# Redesigning a three-helix face against a single-stranded DNA-binding protein

The target is a single-stranded DNA-binding protein from Flavobacteriales.

Target sequence: MDIIGNIYSREAAEQKTETFRVQKFMLDASYFDNYTQTNRENFLKMQVKNAGIEKLAAIPDGSRVKVFFSIDGGFYDKGDGTKGHAQNLSAFNFEVIKLAENKPATPAAPAPQETDF

Starting minibinder: SRLEAEVERHVRERPGPADGDRLAERLAEENDARVALRAIDRLYGSFEPLGTSQMDFYFSLGIDALEEGAPDRVVLRHLRAFLARFIAALERQ

Predicted complex (target, then binder):
Amino acid sequence: MDIIGNIYSREAAEQKTETFRVQKFMLDASYFDNYTQTNRENFLKMQVKNAGIEKLAAIPDGSRVKVFFSIDGGFYDKGDGTKGHAQNLSAFNFEVIKLAENKPATPAAPAPQETDF
Amino acid sequence: SRLEAEVERHVRERPGPADGDRLAERLAEENDARVALRAIDRLYGSFEPLGTSQMDFYFSLGIDALEEGAPDRVVLRHLRAFLARFIAALERQ
């Protein structure tokens, strides 16, 4: 699958194991709906893994891209007898339509959070 | 562990799909989620060109479950789902 949008923000990459890295980012895939003549917001949390992190690193925030991705989802046991659900939009390639001209400062971009619990 | 020994054999020898059943047996008998995750991490890192989004998804679920303190059986279920995808990828080589 593919989708076009602007890189809105990115989180810091996380080293989950010795061999597994993940980085989450937000894609602004908002569009003008010609049928209703309205803007429709569409902000998608996506992720890249391993080599995909380096592909995203080459693309500044604000750049317009085509994102090639897959959708994965499933239920899991949470350990307390209840079920959780997870789904991911996993980006594995990018086609740059237009690089951002300036290095954006994104004040809403979240840093990785450390919990004190 | 027997699982870690079997993973190292796979990394060293690069055996075919028939040996995927041996990996599945070793993982099925493993009861320690940290041992299993370490073994699967070794396997994942050594065979990255075989990787699929489904393999990554279930590996992530196993990692997250372990970090959240889920029971070992929950973590192991995710890692077994990973291994099923890995064995299927070996069959396509």
């Amino acid at each position: 699958m593919d989708i076009i949008g602007n890189i809105y923000s990115r989180e810091a990459a996380e080293q989950k194991t010795e061999t597994f890295r993940v980085q989450k980012f937000m894609l602004d895939a908002s569009y003008f709906d010609n049928y209703t003549q309205t803007n429709r917001e569409n902000f998608l949390k996506m992720q890249v893994k391993n080599a995909g992190i380096e592909k995203l690193a080459a693309i500044p925030d604000g750049s317009r891209v085509k994102v090639f991705f897959s959708i994965d989802g499933g239920f899991y046991d949470k350990g307390d007898g209840t079920k959780g659900h997870a789904q991911n939009l996993s980006a594995f390639n990018f086609e740059v339509i237009k690089l951002a001209e300036n290095k954006p400062a994104t004040p809403a971009a979240p840093a990785p959070q450390e919990t004190d619990f | 562990s027997r699982l870690e020994a079997e993973v190292e054999r796979h990394v060293r020898e690069r055996p075919g799909p028939a040996d995927g059943d041996r990996l599945a047996e070793r993982l099925a008998e493993e009861n320690d989620a940290r041992v299993a995750l370490r073994a699967i991490d070794r396997l994942y890192g050594s065979f990255e060109p075989l990787g699929t989004s489904q393999m990554d998804f279930y590996f992530s679920l196993g990692i997250d479950a372990l970090e959240e303190g889920a029971p070992d059986r929950v973590v192991l279920r995710h890692l077994r789902a990973f291994l099923a995808r890995f064995i299927a990828a070996l069959e396509r080589q």

Structures and rankings alike are computed here: they express how good each interface looks to a model, and no experiment stands behind them.

## S53→K and Q54→Y

The first step makes two mutations at the start of the binder's helix 4, S53→K and Q54→Y, and the modelled interface deteriorates. In the starting design, which serves as the first reference, S53 hydrogen-bonds to the target's S70 and D72, and Q54 hydrogen-bonds to D72. Lysine could in principle pair with acidic D72, but the complex is no longer placed confidently, so no new contacts can be read. A likely reason is size: two larger side chains replace compact polar ones that already fit. The pair was tested together, so the blame cannot be divided. The reference stays as it was.

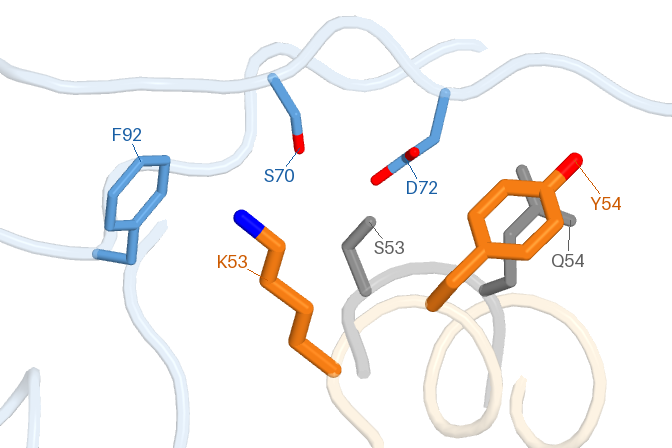
S53→K and Q54→Y in close-up, with the old side chains gray, the new ones orange and the target's S70, D72 and F92 blue. In every panel, a dashed line is a polar contact in that particular model; the text follows the consensus of the predictions, so the two can differ.

## I63→L

Next comes a single mutation in the middle of helix 4, I63→L, and predicted affinity is essentially unchanged. I63 packs against the target's K16, T17 and F20; L63 keeps only the contact with T17. Elsewhere, the binder's D41 loses its packing on T19, and Y44 loses both its packing on F20 and its hydrogen bond to N50. In exchange, E48 hydrogen-bonds to N50, D56 forms a salt bridge with K49, and F59 packs on T17. These gains probably offset the losses, as leucine is about as large and greasy as isoleucine. With no advantage shown, L63 is not carried forward.

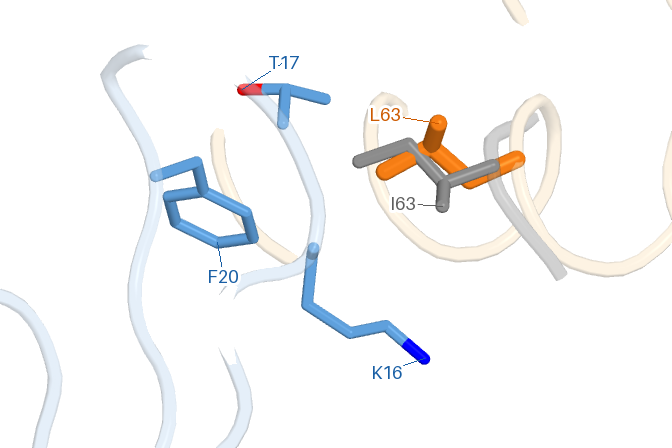
The I63→L mutation beside the target's K16, T17 and F20.

## G45→N, E48→Y and F59→Y

This step changes helix 3 twice, with G45→N and E48→Y, and helix 4 once, with F59→Y. The result is inferior to the reference by the score. Before the change, G45 lies lightly against the target's T19, E48 only grazes N50, and F59 packs on F20. Afterwards the model cannot settle on a binding arrangement. E48→Y gives up a negative charge close to the target's K49, which may contribute, but three simultaneous mutations leave the cause open. The reference is again kept.

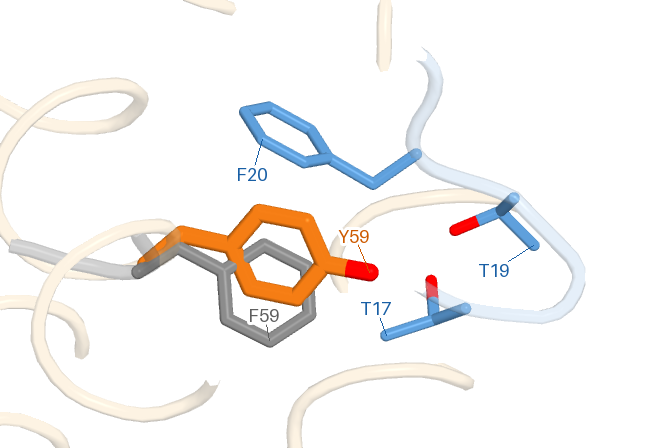
F59→Y, with the variant laid onto the earlier design's pose, near the target's T17, T19 and F20.

## Y44→H and G45→N

Two neighbors on helix 3 change together, Y44→H and G45→N, and the pair is predicted to diminish binding. Y44 does two jobs in the reference: its ring packs on the target's F20, and it hydrogen-bonds to N50. Histidine is also aromatic and polar, but it is smaller, and probably covers F20 less well. G45 has only a faint contact with T19, where asparagine adds bulk. The variant's placement is too uncertain to show which change matters more, and neither is retained.

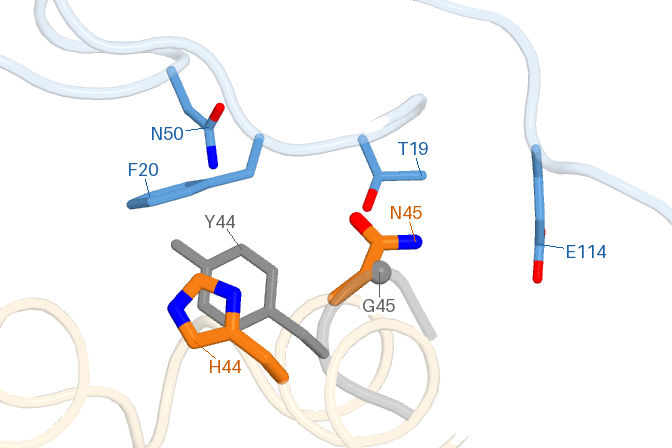
Y44→H and G45→N, drawn with the target's T19, F20, N50 and E114.

## S46→A

One small mutation on helix 3, S46→A, improves the modelled interface and becomes the new reference. Neither the serine nor the alanine has a lasting contact with the target, so the benefit must be indirect. Around it, the binder's Y44 gains a hydrogen bond to the target's K49, while E48 and D56 each form a salt bridge with that same lysine. Alanine favors helix more than serine does, so a steadier helix 3 is a plausible explanation, though the contacts do not prove it.

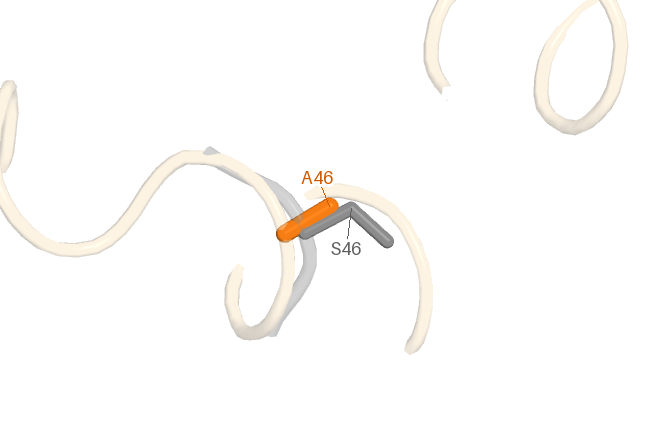
The S46→A mutation, with no target residue close enough to be drawn.

## I63→W

At position 63, now on the S46→A background, I63→W makes the modelled interface much worse. The isoleucine packs on the target's K16, T17 and F20. With tryptophan there, the pose is lost. Since this is a lone mutation, the drop belongs to it, and the likeliest reason is bulk: leucine, close to isoleucine in size, was tolerated on the starting background, whereas the much larger indole seems not to fit. I63 remains in the reference.

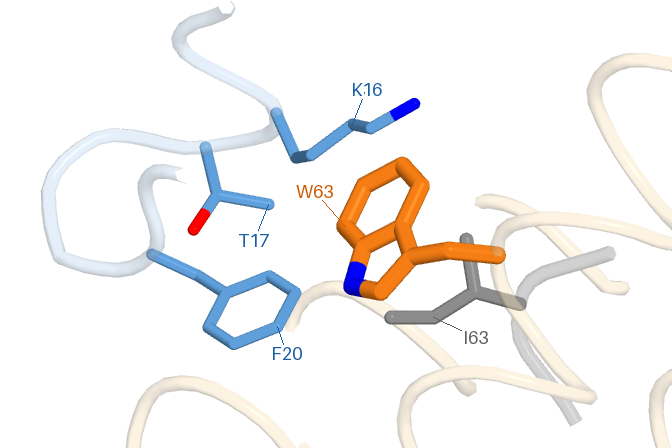
I63→W in close-up with the target's K16, T17 and F20.

## D41→F, Q54→R and F57→W

Here D41→F on helix 3 joins Q54→R and F57→W on helix 4, and predicted affinity falls sharply. D41 is densely engaged: its side chain hydrogen-bonds to the target's T17 and T19 and to the backbone of E18, and its own backbone hydrogen-bonds to T19. F57 packs across D72, G73, G74, A86 and N88, while Q54 now only brushes D72. No reliable contacts replace these. Phenylalanine cannot supply the hydrogen bonds of an aspartate side chain, which probably hurts, although the separate contributions are unknown. The reference does not move.

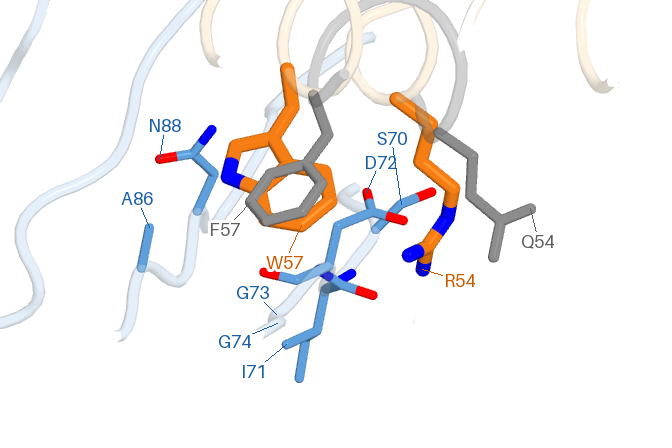
F57→W and Q54→R, with the variant laid onto the earlier design's pose, near the target's S70, I71, D72, G73, G74, A86 and N88.

## H10→F, D21→V and G45→A

Three mutations on three helices, H10→F, D21→V and G45→A, leave the design inferior by the score. Positions 10 and 21 have no steady contact with the target before or after. A45 does pack on the target's T19, where glycine had only a light touch. Yet D41 loses its backbone hydrogen bond to T19, and Y44 loses its packing on F20 and its hydrogen bond to K49. Even a methyl group at 45 may push helix 3 slightly out of place, but the other two mutations could also be responsible. None is adopted.

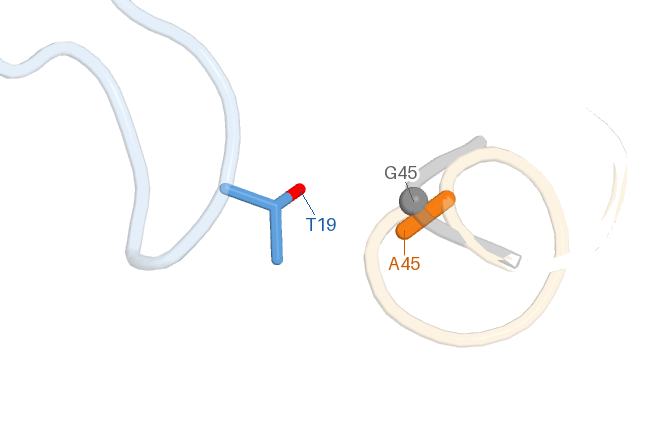
G45→A beside the target's T19.

## E4→R and S60→G

Pairing E4→R on helix 1 with S60→G on helix 4 is predicted to boost binding, and both mutations enter the reference. The contacts offer little explanation. Residue 4 does not touch the target in either form, and S60's slight contact with F20 disappears with glycine. F59 gains packing on T17, but Y44 loses its packing on F20 and E48 its salt bridge with K49. The improvement is therefore best credited to the pair, with its cause unresolved.

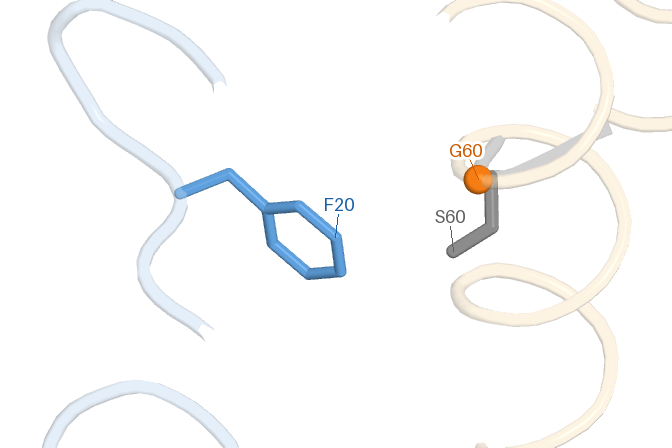
S60→G in close-up with the target's F20.

## L66→E

A single mutation on helix 4, L66→E, causes a large deterioration in the modelled interface. Neither side chain makes a steady contact with the target. S53 gains a hydrogen bond to the target's S70 and V74 packs on D77, but E48 loses its hydrogen bond to N50, D56 its salt bridge with K49, and F59 its packing on T17. These shifts hardly account for so large a drop. Leucine may be helping to hold the binder's own helices together, a role poorly suited to a charged glutamate. L66 is kept.

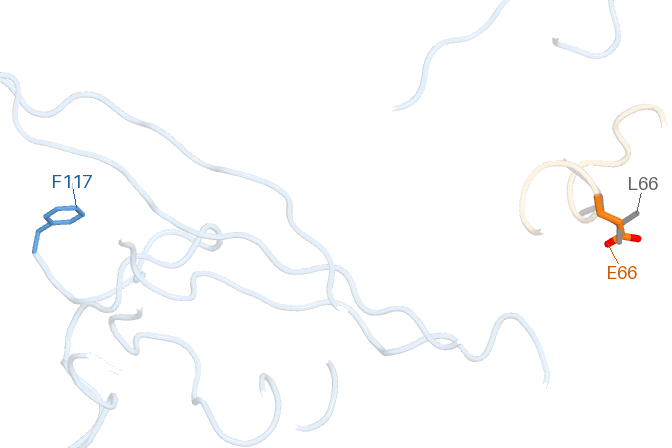
The L66→E mutation, shown with the target's F117.

## R34→A, L37→I and L61→A

With R34→A and L37→I on helix 3 and L61→A on helix 4, the design ranks far below the reference. Only L61 has a substantial contact to lose, its packing on the target's Y76; L37 just reaches T17, and R34 has no steady contact. The variant has no trustworthy pose. Cutting leucine back to alanine removes greasy surface facing Y76, a reasonable partial explanation, but the three effects cannot be separated. The reference is unchanged.

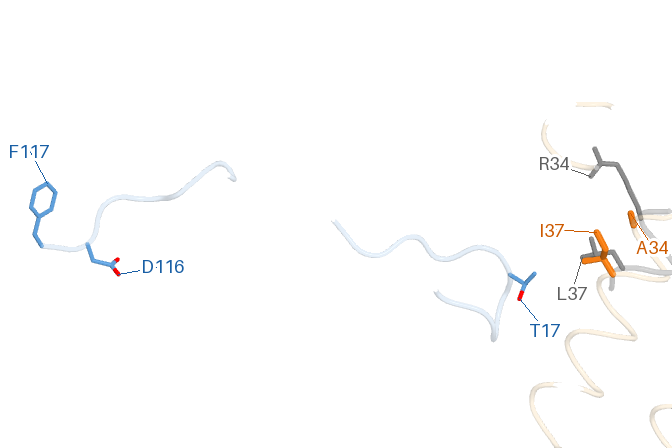
L37→I and R34→A, drawn with the target's T17, D116 and F117.

## G51→S, G60→Q and H78→F

This step combines G51→S in a loop, G60→Q on helix 4 and H78→F on helix 5. Together they make a superior design by the score, and all three are carried forward. The clearest new contacts come from Q60, which packs on the target's F20 and hydrogen-bonds to Q47, where glycine had no side chain to offer. F78 packs on Y76, as H78 did, and S51 is as lightly placed against K49 as the glycine was. Y44 regains its packing on F20 and E48 its salt bridge with K49, while D56 loses packing on F20 and F59 loses packing on T17. Q60's added contacts plausibly help, but the gain belongs to the trio.

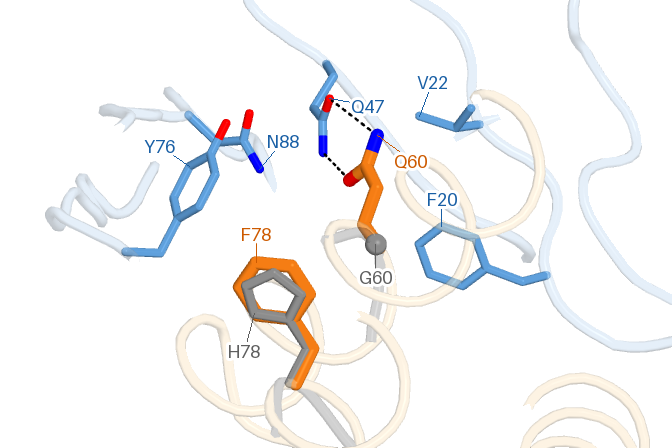
G60→Q and H78→F near the target's F20, V22, Q47, Y76 and N88.

## D41→H, G45→N and Q54→Y

D41→H, G45→N and Q54→Y together greatly reduce predicted affinity. D41 again has the most to lose: its hydrogen bonds to the target's T17 and T19 and to the backbone of E18. Histidine is polar and would remove the like charge facing E18, but that does not rescue the combination, whose binding arrangement is unclear. Losing the compact acid is a probable factor, with the added bulk at 45 and 54 as possible others. The reference holds.

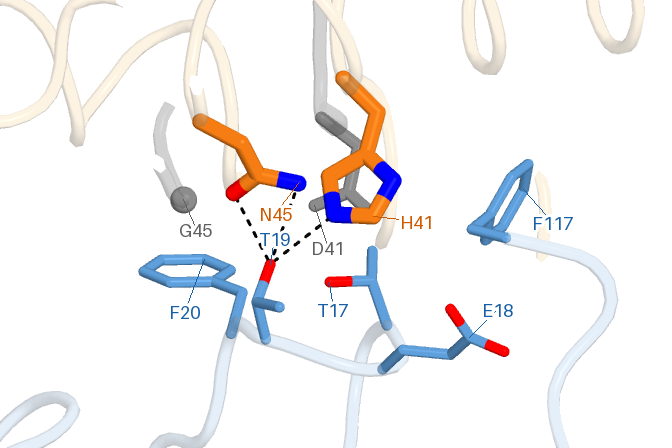
D41→H and G45→N, with the target's T17, E18, T19, F20 and F117.

## E48→D and S53→H

The mutations E48→D and S53→H weaken the modelled interface, though its pose remains readable. D48 keeps the salt bridge with the target's K49 and the hydrogen bond to N50 but loses E48's packing on N50. H53 keeps the hydrogen bond to D72 and adds packing on S70 and D72. S51 also gains a hydrogen bond to K49, and L61 packs on A86. By contacts alone this looks competitive, so the lower rank is not really explained; the shorter acid's poorer reach is one possibility. Both originals stay.

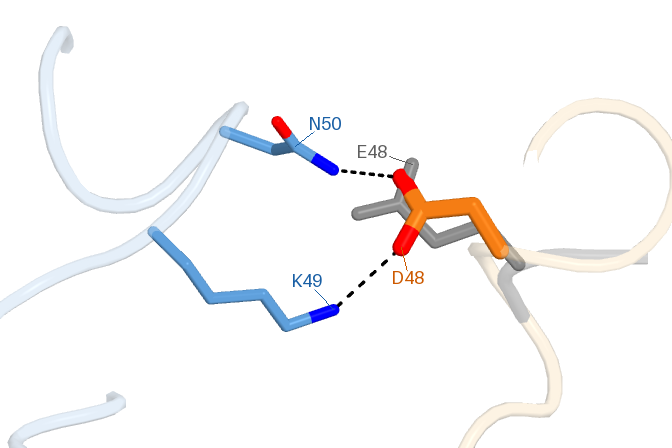
E48→D in close-up with the target's K49 and N50.

## D41→Y, D56→Q and F57→H

Combining D41→Y, D56→Q and F57→H produces a far worse prediction. The reference has D41 bonded to the target's T17–T19 stretch, D56 in a salt bridge with K49, and F57 packed over D72, G73, A86, Q87 and N88. None of this can be confirmed in the variant. Neutral glutamine cannot form the salt bridge that D56 makes, one likely cost among three inseparable changes. Nothing is carried forward.

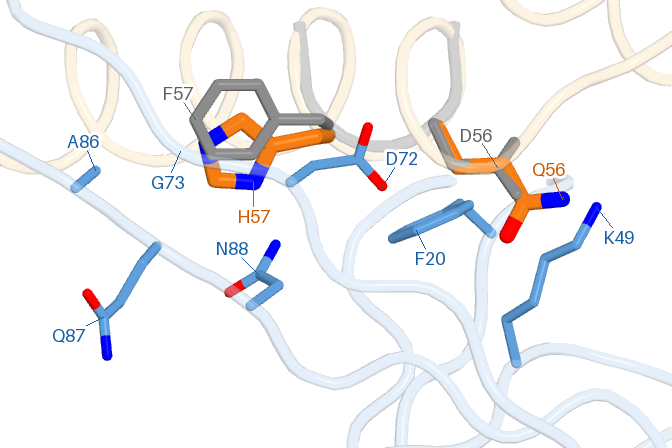
F57→H and D56→Q, with the variant laid onto the earlier design's pose, near the target's F20, K49, D72, G73, A86, Q87 and N88.

## F78→G

Removing the ring on helix 5 with F78→G severely diminishes predicted binding. F78 packs on the target's Y76; G78 has no steady contact. S51 gains a hydrogen bond to K49, D56 packs on F20 and F57 on G74, but Y44 loses its contacts with F20 and K49, and E48 its salt bridge with K49. Because this mutation stands alone, the loss can be assigned to it, most simply through the missing aromatic surface. F78 stays.

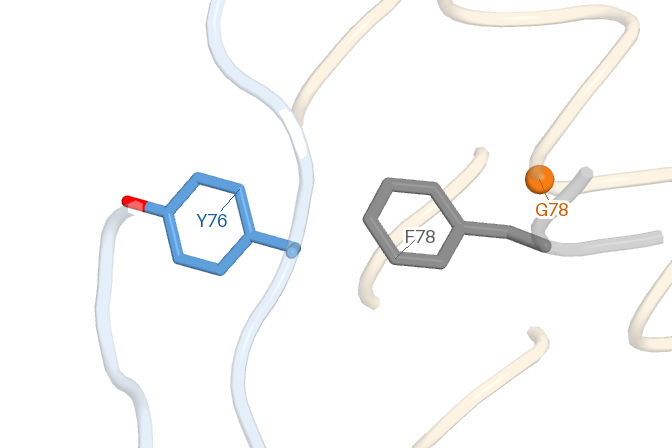
F78→G beside the target's Y76.

## The final design

The best design is therefore the reference that contains E4→R, S46→A, G51→S, S60→Q and H78→F. Its modelled interface is confident and ranks far above the start.

Final minibinder: SRLRAEVERHVRERPGPADGDRLAERLAEENDARVALRAIDRLYGAFEPLSTSQMDFYFQLGIDALEEGAPDRVVLRFLRAFLARFIAALERQ

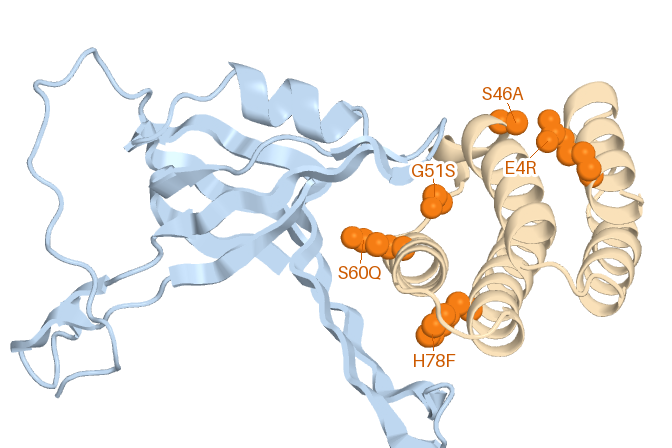
The whole final complex, with the target pale blue, the binder pale orange and the side chains that differ from the start as orange spheres.

## What this target wants from a binder

The predictions favor a mostly polar and charged interface around a few well-fitted greasy contacts. On helix 3, they favor a compact acid at 41 for the target's T17, E18 and T19: phenylalanine, histidine and tyrosine all appear in much worse combinations. Y44 suits F20 and K49, and E48 suits K49 and N50. Glycine at 45 looks safest, although its replacements were never tested alone.

On helix 4, D56 pairs with K49, while D64 and E67 pair with K16, the last two untested by mutation. F57 covers the D72–G73 and A86–N88 surface; its replacements failed only in company. Position 63 wants a medium-sized greasy residue: leucine is roughly neutral, tryptophan strongly unfavorable. Q60 adds contacts with F20 and Q47, and small or modest polar residues at 53 and 54 remain the better-supported choice.

On helix 5, an aromatic residue at 78 meets Y76, and glycine there is costly; R77 complements D77 but was not varied. Away from the contacts, the predictions favor alanine at 46 and leucine at 66. What to avoid, then, is oversized side chains at fitted positions, loss of the acids facing K49, and a charge at 66.